User: The target is a nitroreductase domain-containing protein from the Terrabacteria group.

Target sequence: MNETTKVIKSRRSIRQYKAKPVSDSDMETIMDAAIHAPNAQNLQTWHFAVVQNKQLIDNMVDIIKENIIKSGPPFLVERAKSPDYHTFHHAPVVIFITGDPASRFVQIDCGAALQTIALAAESFNIGTCPVASSVFLFESDKGKDIKKQIGIPDGYSFMCSLAMGYPEGEKPPTPPRKKEVIKYTK

Starting minibinder: MSEESRKLLAIVESMLEYAEKYITKEEIRFLERVRDELKENGTASPEDAEEVRELKDEVYDRYMEF

In silico complex, binder last:
């Protein structure tokens, strides 16, 4: 098993993070990997908003909580009300991945970039967790102001976000994988 | 039914309605049993209520995270 396959198999979604920041050097290397992900026709109709400011991240969580509580299904509302709730698990870095919805394969492109970021981070022993609930950030005027603040282009749609940081505690076990989803025709 | 039991029922029903494909068949059967107990008896055991509260946090992660 080579270094790439080791990194792929070792990556787990991390939901407990140290406060330790990711260095600028590591952050630059990881984000350079992101833009080397494949994308259809090399259109590059994606954007990566890297948020490293703790107060801004916590403000985003407050807006997300408010928006979920206003209109979410009961199990989401009750989770968002919990005093221990933090959308990004207190990670010191959050990356918003957005893209042009007019681009036919933008979701596939952004998915490839998302996993490329996660694997690059894992190679530095930096954990990640893909977080979709951050979409609720953009459901209010407060959230739309933050969209401008972090540089998300007008007309770009949310694809996913990543919480990122050094893992706290033990890595979760790998859940069972179904080999039957793979069919070889020889 | 108490306010706490009504809240628990709403949580259970919302998971069954919105998150079915993110929960296992065993978890579905558990939630259906708790739903039925709440509807029939107006309450659930403290053990089942705690298990529902723990499950909702995990189902949130599955529904909103990868």
């Amino acid at each position: 098993m080579n270094e790439t396959t080791k990194v792929i198999k070792s990556r787990r979604s991390i939901r407990q993070y140290k406060a330790k920041p990711v260095s600028d050097s590591d952050m630059e290397t990881i984000m350079d990997a992101a833009i080397h992900a494949p994308n259809a026709q090399n259109l590059q109709t994606w954007h990566f908003a890297v948020v490293q400011n703790k107060q801004l991240i916590d403000n985003m969580v407050d807006i997300i909580k408010e928006n979920i509580i206003k209109s979410g299904p009961p199990f989401l509302v009750e989770r968002a009300k919990s005093p221990d709730y933090h959308t990004f698990h207190h990670a010191p870095v959050v990356i918003f991945i957005t893209g042009d919805p007019a681009s036919r394969f933008v979701q596939i492109d952004c998915g490839a970039a998302l996993q490329t970021i996660a694997l690059a981070a894992e190679s530095f022993n930096i954990g990640t967790c893909p977080v979709a609930s951050s979409v609720f950030l953009f459901e209010s005027d407060k959230g739309k102001d933050i969209k401008k603040q972090i540089g998300i282009p007008d007309g770009y749609s949310f694809m996913c976000s990543l919480a990122m940081g050094y893992p706290e505690g033990e890595k979760p076990p790998t859940p069972p994988r179904k080999k039957e989803v793979i069919k070889y025709t020889k | 039914m108490s306010e706490e039991s009504r809240k628990l029922l709403a949580i259970v029903e919302s998971m069954l309605e919105y998150a079915e494909k993110y929960i296992t068949k065993e978890e579905i059967r558990f939630l259906e049993r708790v739903r039925d107990e709440l509807k029939e008896n107006g309450t659930a055991s403290p053990e089942d209520a705690e298990e529902v509260r723990e499950l909702k946090d995990e189902v949130y992660d599955r529904y909103m995270e990868f």

All structures and binding outcomes here come from computational prediction, not from measurement.

What do the binder mutations E51→R and D61→I do?

Model: Computed binding goes up sharply, making this the running best. Position 51, in the binder's third helix, has no lasting target contact before or after. Further along, D61 forms a salt bridge with target R15, whereas I61 only packs against it. Nonpolar contact may suit that arginine's long stem, though the shift in overall charge could also matter.

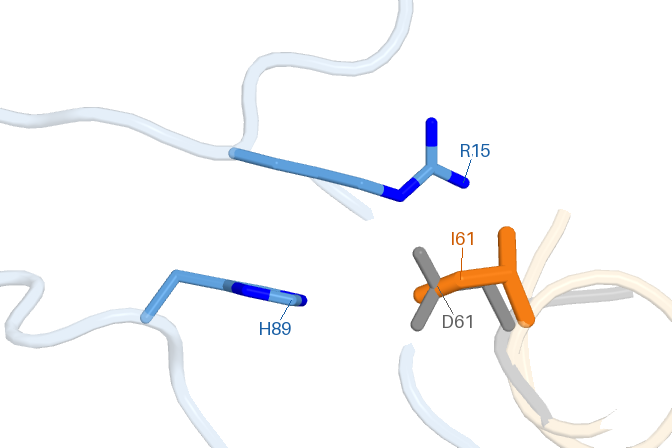
D61→I near target R15 and H89, with the old side chain gray, the new one orange and target residues blue. Only one of the repeated predictions is pictured each time, with dashes for its possible hydrogen bonds; the text goes by what most predictions agree on, which may be fewer bonds.

User: What about D57→N with Y60→A?

Model: The design ranks far lower, with no reliable placement on the target. In the running best, binder D57 pairs with target R79, while Y60 lies against target L76, R79 and Y85 and hydrogen-bonds to Y85 and S133. Losing the charge, the ring or both could be responsible.

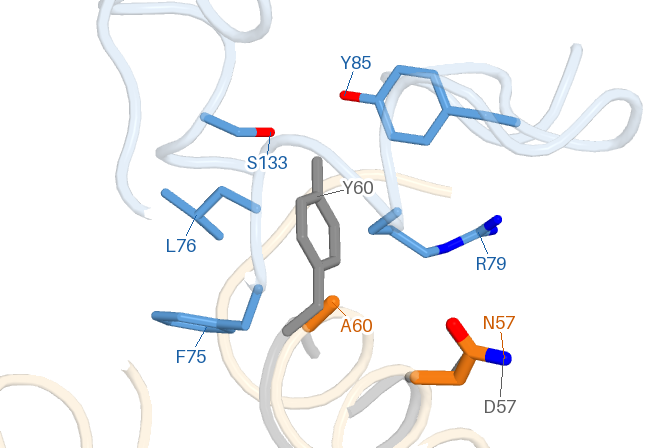
Y60→A and D57→N, overlaid on the earlier pose, near target L76, R79, Y85 and S133.

User: And K56→L with F66→A?

Model: This pair is predicted to be strongly beneficial and is carried forward. In the third helix, K56 touches target E78, and leucine also reaches F75, plausibly a good nonpolar match. At the binder's tip, A66 keeps the backbone hydrogen bonds to target S13, R15 and P130 and still rests on P130, so the ring seems dispensable. Elsewhere, binder Y18 gains contact with F75, and binder R53 forms a salt bridge with E78.

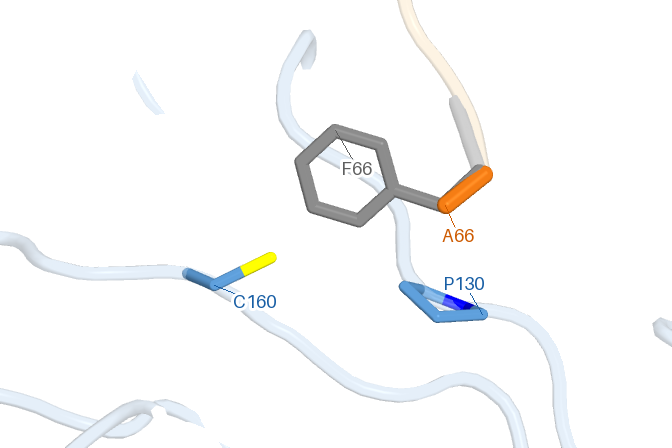
F66→A beside target P130 and C160.

User: How does D57→W with Y60→R fare?

Model: Computed binding drops steeply, and no dependable pose emerges. Tryptophan cannot replace the salt bridge to target R79, and arginine at 60 would put a positive charge near that same residue. Either could explain the drop.

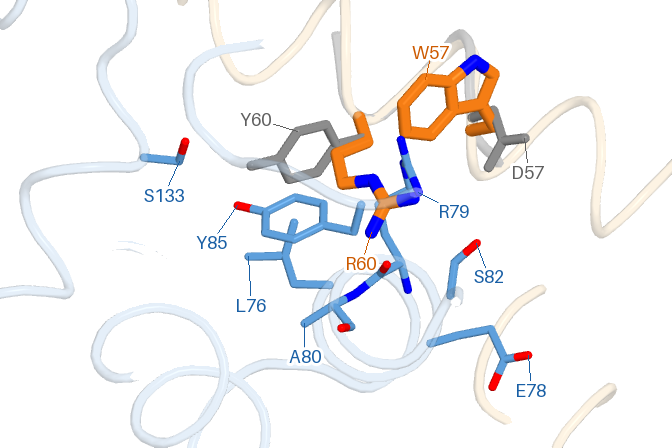
Y60→R and D57→W, overlaid on the earlier pose, near target L76, R79, Y85 and S133.

User: What happens with S14→F?

Model: It is predicted to be highly deleterious, leaving the binder's position uncertain. S14, in the first helix, sits against target P74 and hydrogen-bonds to the backbone of F75. Phenylalanine cannot make that bond and is probably too bulky for so close an approach.

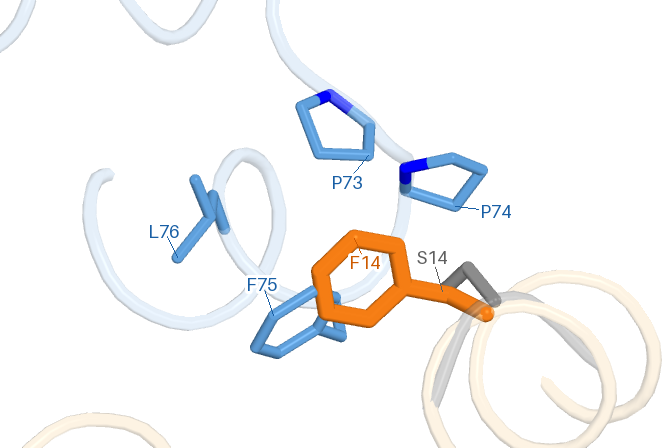
S14→F, overlaid on the earlier pose, beside target P73, P74, F75 and L76.

User: And I11→V together with L56→D?

Model: This design ranks much lower and has no trustworthy pose. Binder I11 and L56 both contact target F75 and E78, from different helices. Valine shortens one contact, while aspartate brings a negative charge toward E78. Repulsion is plausible, but the two effects cannot be separated.

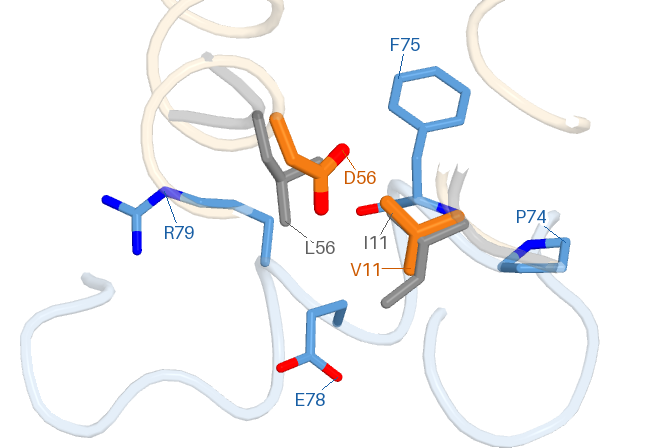
L56→D and I11→V, overlaid on the earlier pose, near target P74, F75, E78 and R79.

User: What does Y60→F with A66→V give?

Model: A large fall in computed binding, with the pose unresolved. Phenylalanine keeps the ring at 60 but lacks the hydroxyl for bonding to target Y85 and S133. Branched valine might also disturb the tail's backbone bonds, although the larger phenylalanine fits there in the starting design.

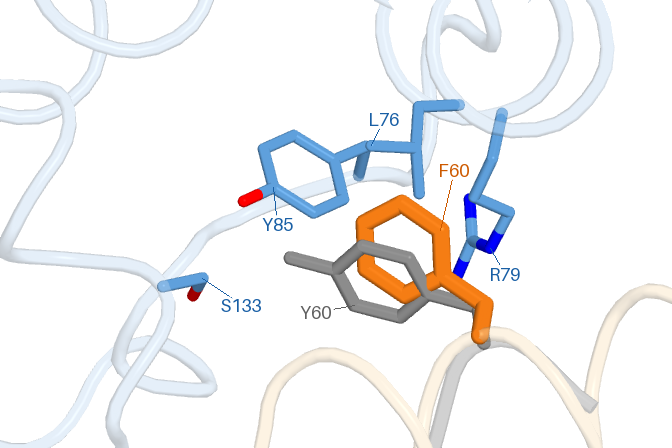
Y60→F among target L76, R79, Y85 and S133.

User: How about I11→R and E65→A?

Model: The pair is predicted to be very deleterious, and the binder finds no settled position. Arginine puts a charge where I11 covers target F75. In the tail, alanine gives up E65's salt bridge to target R15 and hydrogen bond to H89, and offers less surface to C129 and V131.

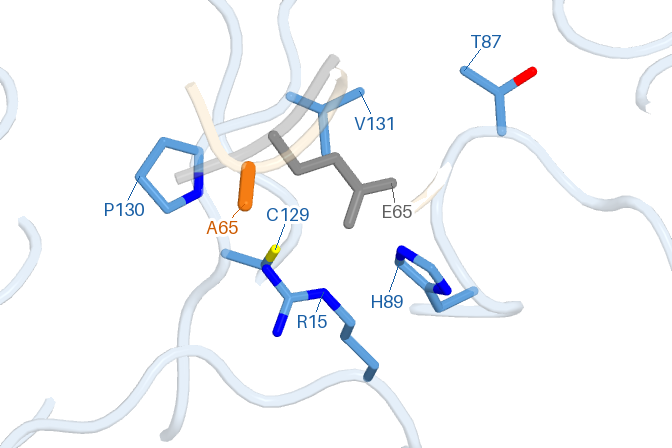
E65→A, overlaid on the earlier pose, near target R15, H89, C129 and V131.

User: What comes of E20→P with L56→M?

Model: The design ranks higher and becomes the running best. Position 20, in a binder loop, makes no consistent target contact either way. M56 touches target F75 and E78 just as leucine does, while binder Y18 loses F75. These contacts do not explain the gain; proline may stiffen the loop, or methionine may fit more comfortably.

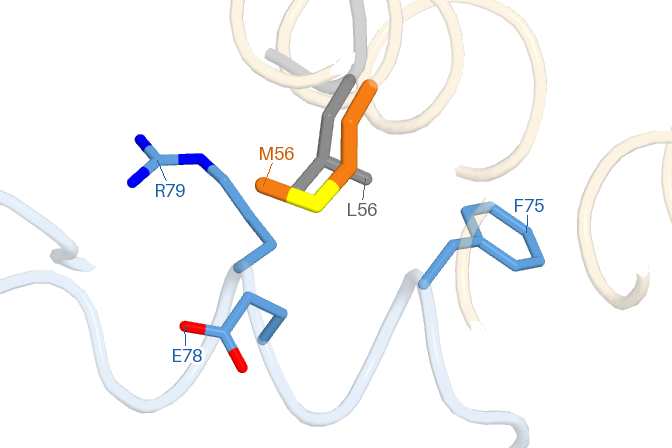
L56→M beside target F75, E78 and R79.

User: And Y60→H with E65→D?

Model: Computed binding goes far down, without a credible pose. Histidine is a smaller ring that may not span tyrosine's contacts from target L76 to Y85. Aspartate keeps the charge at 65 but may fall short of target R15 and H89.

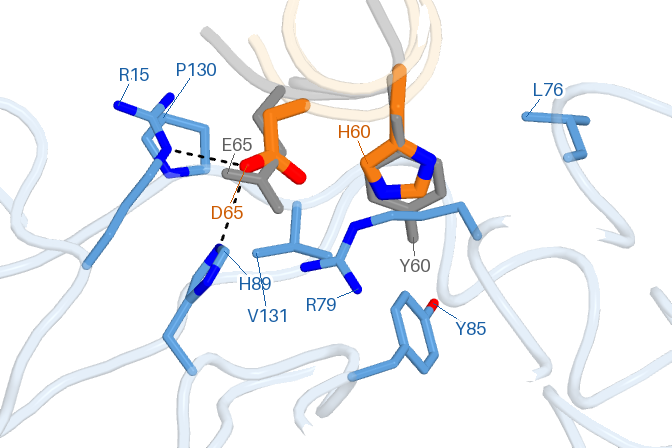
E65→D and Y60→H near target R15, L76, R79, Y85 and H89.

User: What about A19→F with D57→N?

Model: It ranks far below the running best. A19, in the first helix, only grazes target F75, while F19 packs against P73 and F75. N57 trades the salt bridge to target R79 for a hydrogen bond and packing, and binder M56 also reaches R79. However, binder Y63 loses target F75 and L76, and binder R53 loses its pairing with E78. The new ring may displace existing contacts, or the missing charge may be the cost.

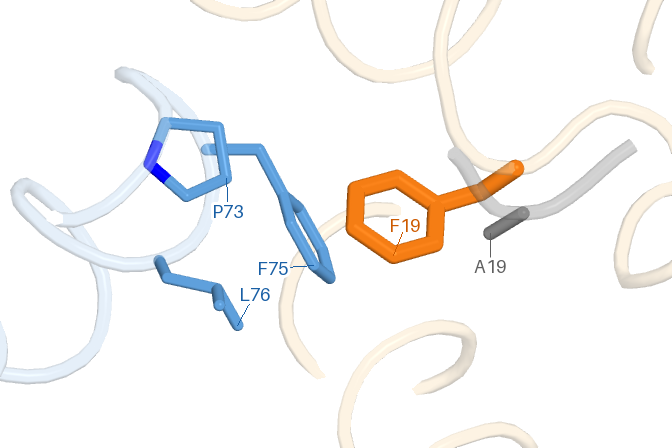
A19→F beside target P73, F75 and L76.

User: What does M56→V do?

Model: It is predicted to be beneficial and is kept. Valine retains methionine's contacts with target F75 and E78 and adds R79, while binder I11 gains target P74. A compact nonpolar side chain may let the helices settle more snugly.

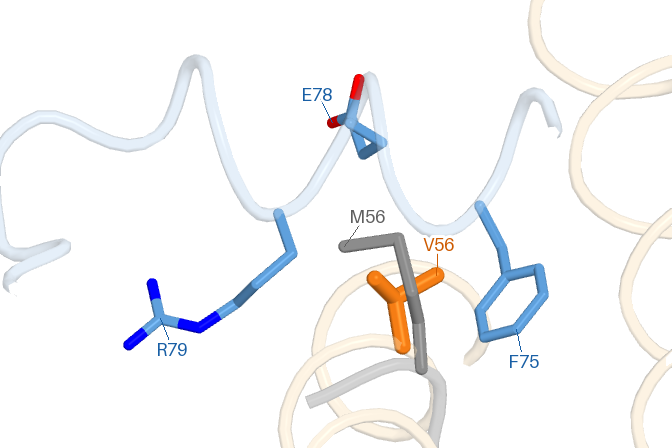
M56→V beside target F75, E78 and R79.

User: And E65→V?

Model: Computed binding falls heavily, and the pose becomes unreliable. Valine can form neither the salt bridge with target R15 nor the hydrogen bond with H89. With this mutation isolated, and alanine and aspartate also appearing in poorly ranked designs, glutamate's charge and reach both seem useful.

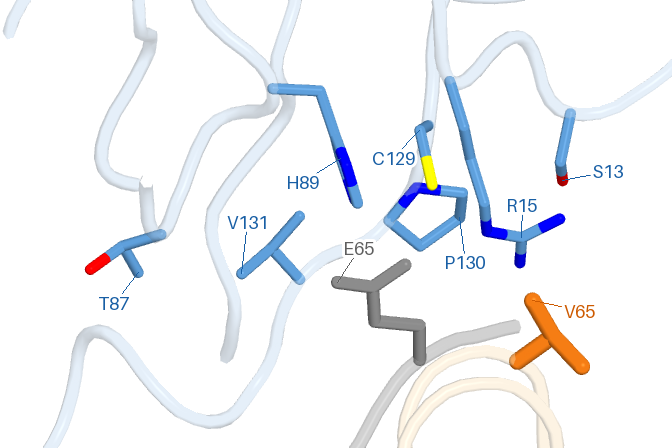
E65→V, overlaid on the earlier pose, near target R15, H89, C129 and V131.

User: How does D57→E with M64→E compare?

Model: It ranks much lower, with no convincing placement. Glutamate at 57 keeps the charge facing target R79 but changes the reach. M64, ending the third helix, nestles against target L76, S133 and F136 and bonds through its backbone to A132. A charge in that largely nonpolar spot is the likelier problem, though it is not tested alone.

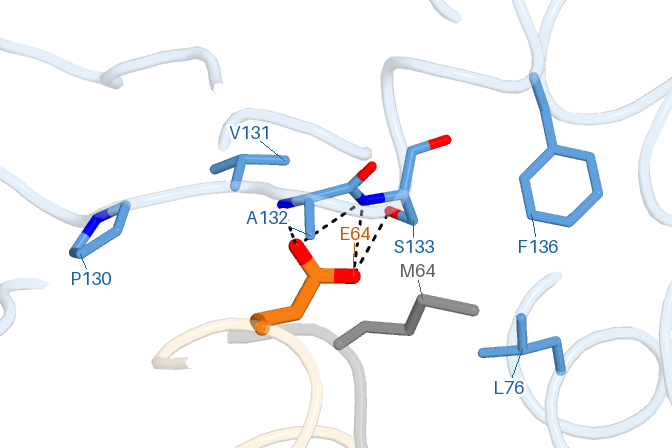
M64→E among target L76, A132, S133 and F136.

User: What about I61→R with Y63→E?

Model: These mutations are predicted to be strongly deleterious, and no firm pose results. Arginine at 61 would face target R15, like charge against like. Glutamate at 63 replaces a ring that covers target F75 and L76 with a charge ill suited to them.

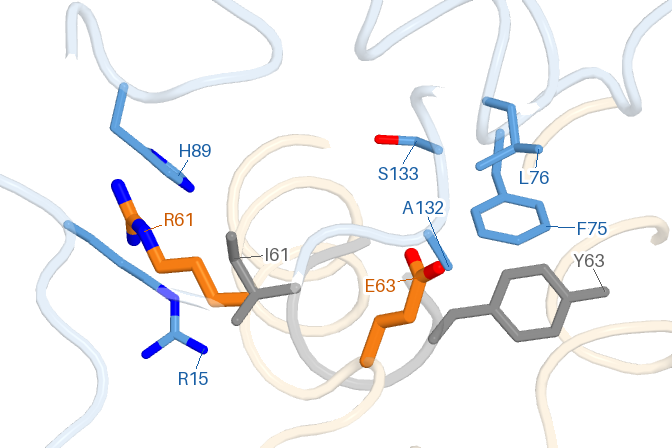
Y63→E and I61→R, overlaid on the earlier pose, near target R15, F75 and L76.

User: And R53→E with I61→R?

Model: Computed binding goes down a long way, leaving the pose in doubt. Reversing the charge at 53 turns a salt bridge with target E78 into likely repulsion, and R61 again faces target R15. Either clash could account for it.

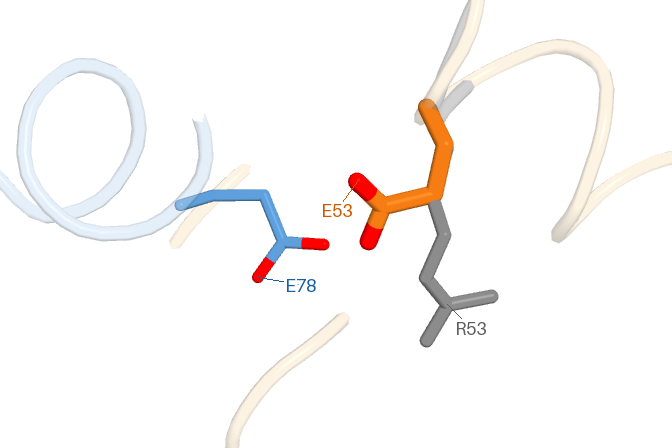
R53→E, overlaid on the earlier pose, beside target E78.

User: Which design is best overall, and what does this target want from a binder?

Model: The best carries E20→P, E51→R, K56→V, D61→I and F66→A. It ranks far above the start and has a confidently predicted interface.

Final sequence: MSEESRKLLAIVESMLEYAPKYITKEEIRFLERVRDELKENGTASPEDAERVRELVDEVYIRYMEA

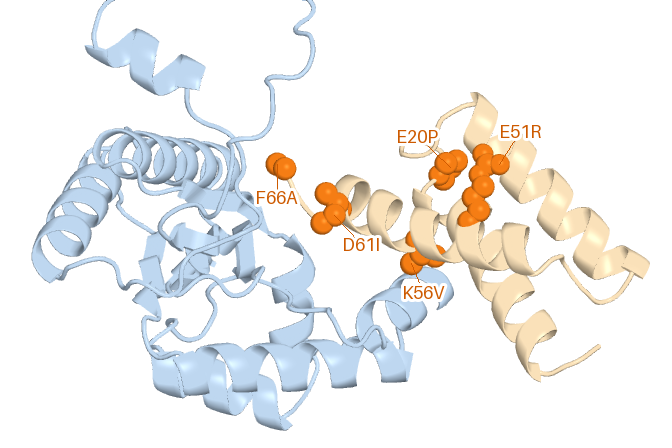
The final complex, with the target pale blue, the binder pale orange and side chains that differ from the start as orange spheres.

The predictions favor nonpolar cover around target P73 to L76, supplied by binder A10, I11, M15, Y18, V56, V59 and Y63, with M64 extending it to target F136. Position 56 does best with compact valine, and position 14 with small, hydrogen-bonding serine rather than a bulky ring. Tyrosine is favored at 60 for both packing and bonds to target Y85 and S133, although every replacement comes with another mutation.

Around this core, the predictions favor complementary charges: binder R53 with target E78, binder D57 with target R79, and binder E65 with target R15, where glutamate also bonds to H89. Isoleucine suits position 61, and alanine suffices at 66, which holds on mainly through its backbone. The changes to avoid are bulk at 14, loss of glutamate at 65 and, on the weaker evidence of paired mutations, charges on the nonpolar contacts or like charges facing target R15, E78 and R79.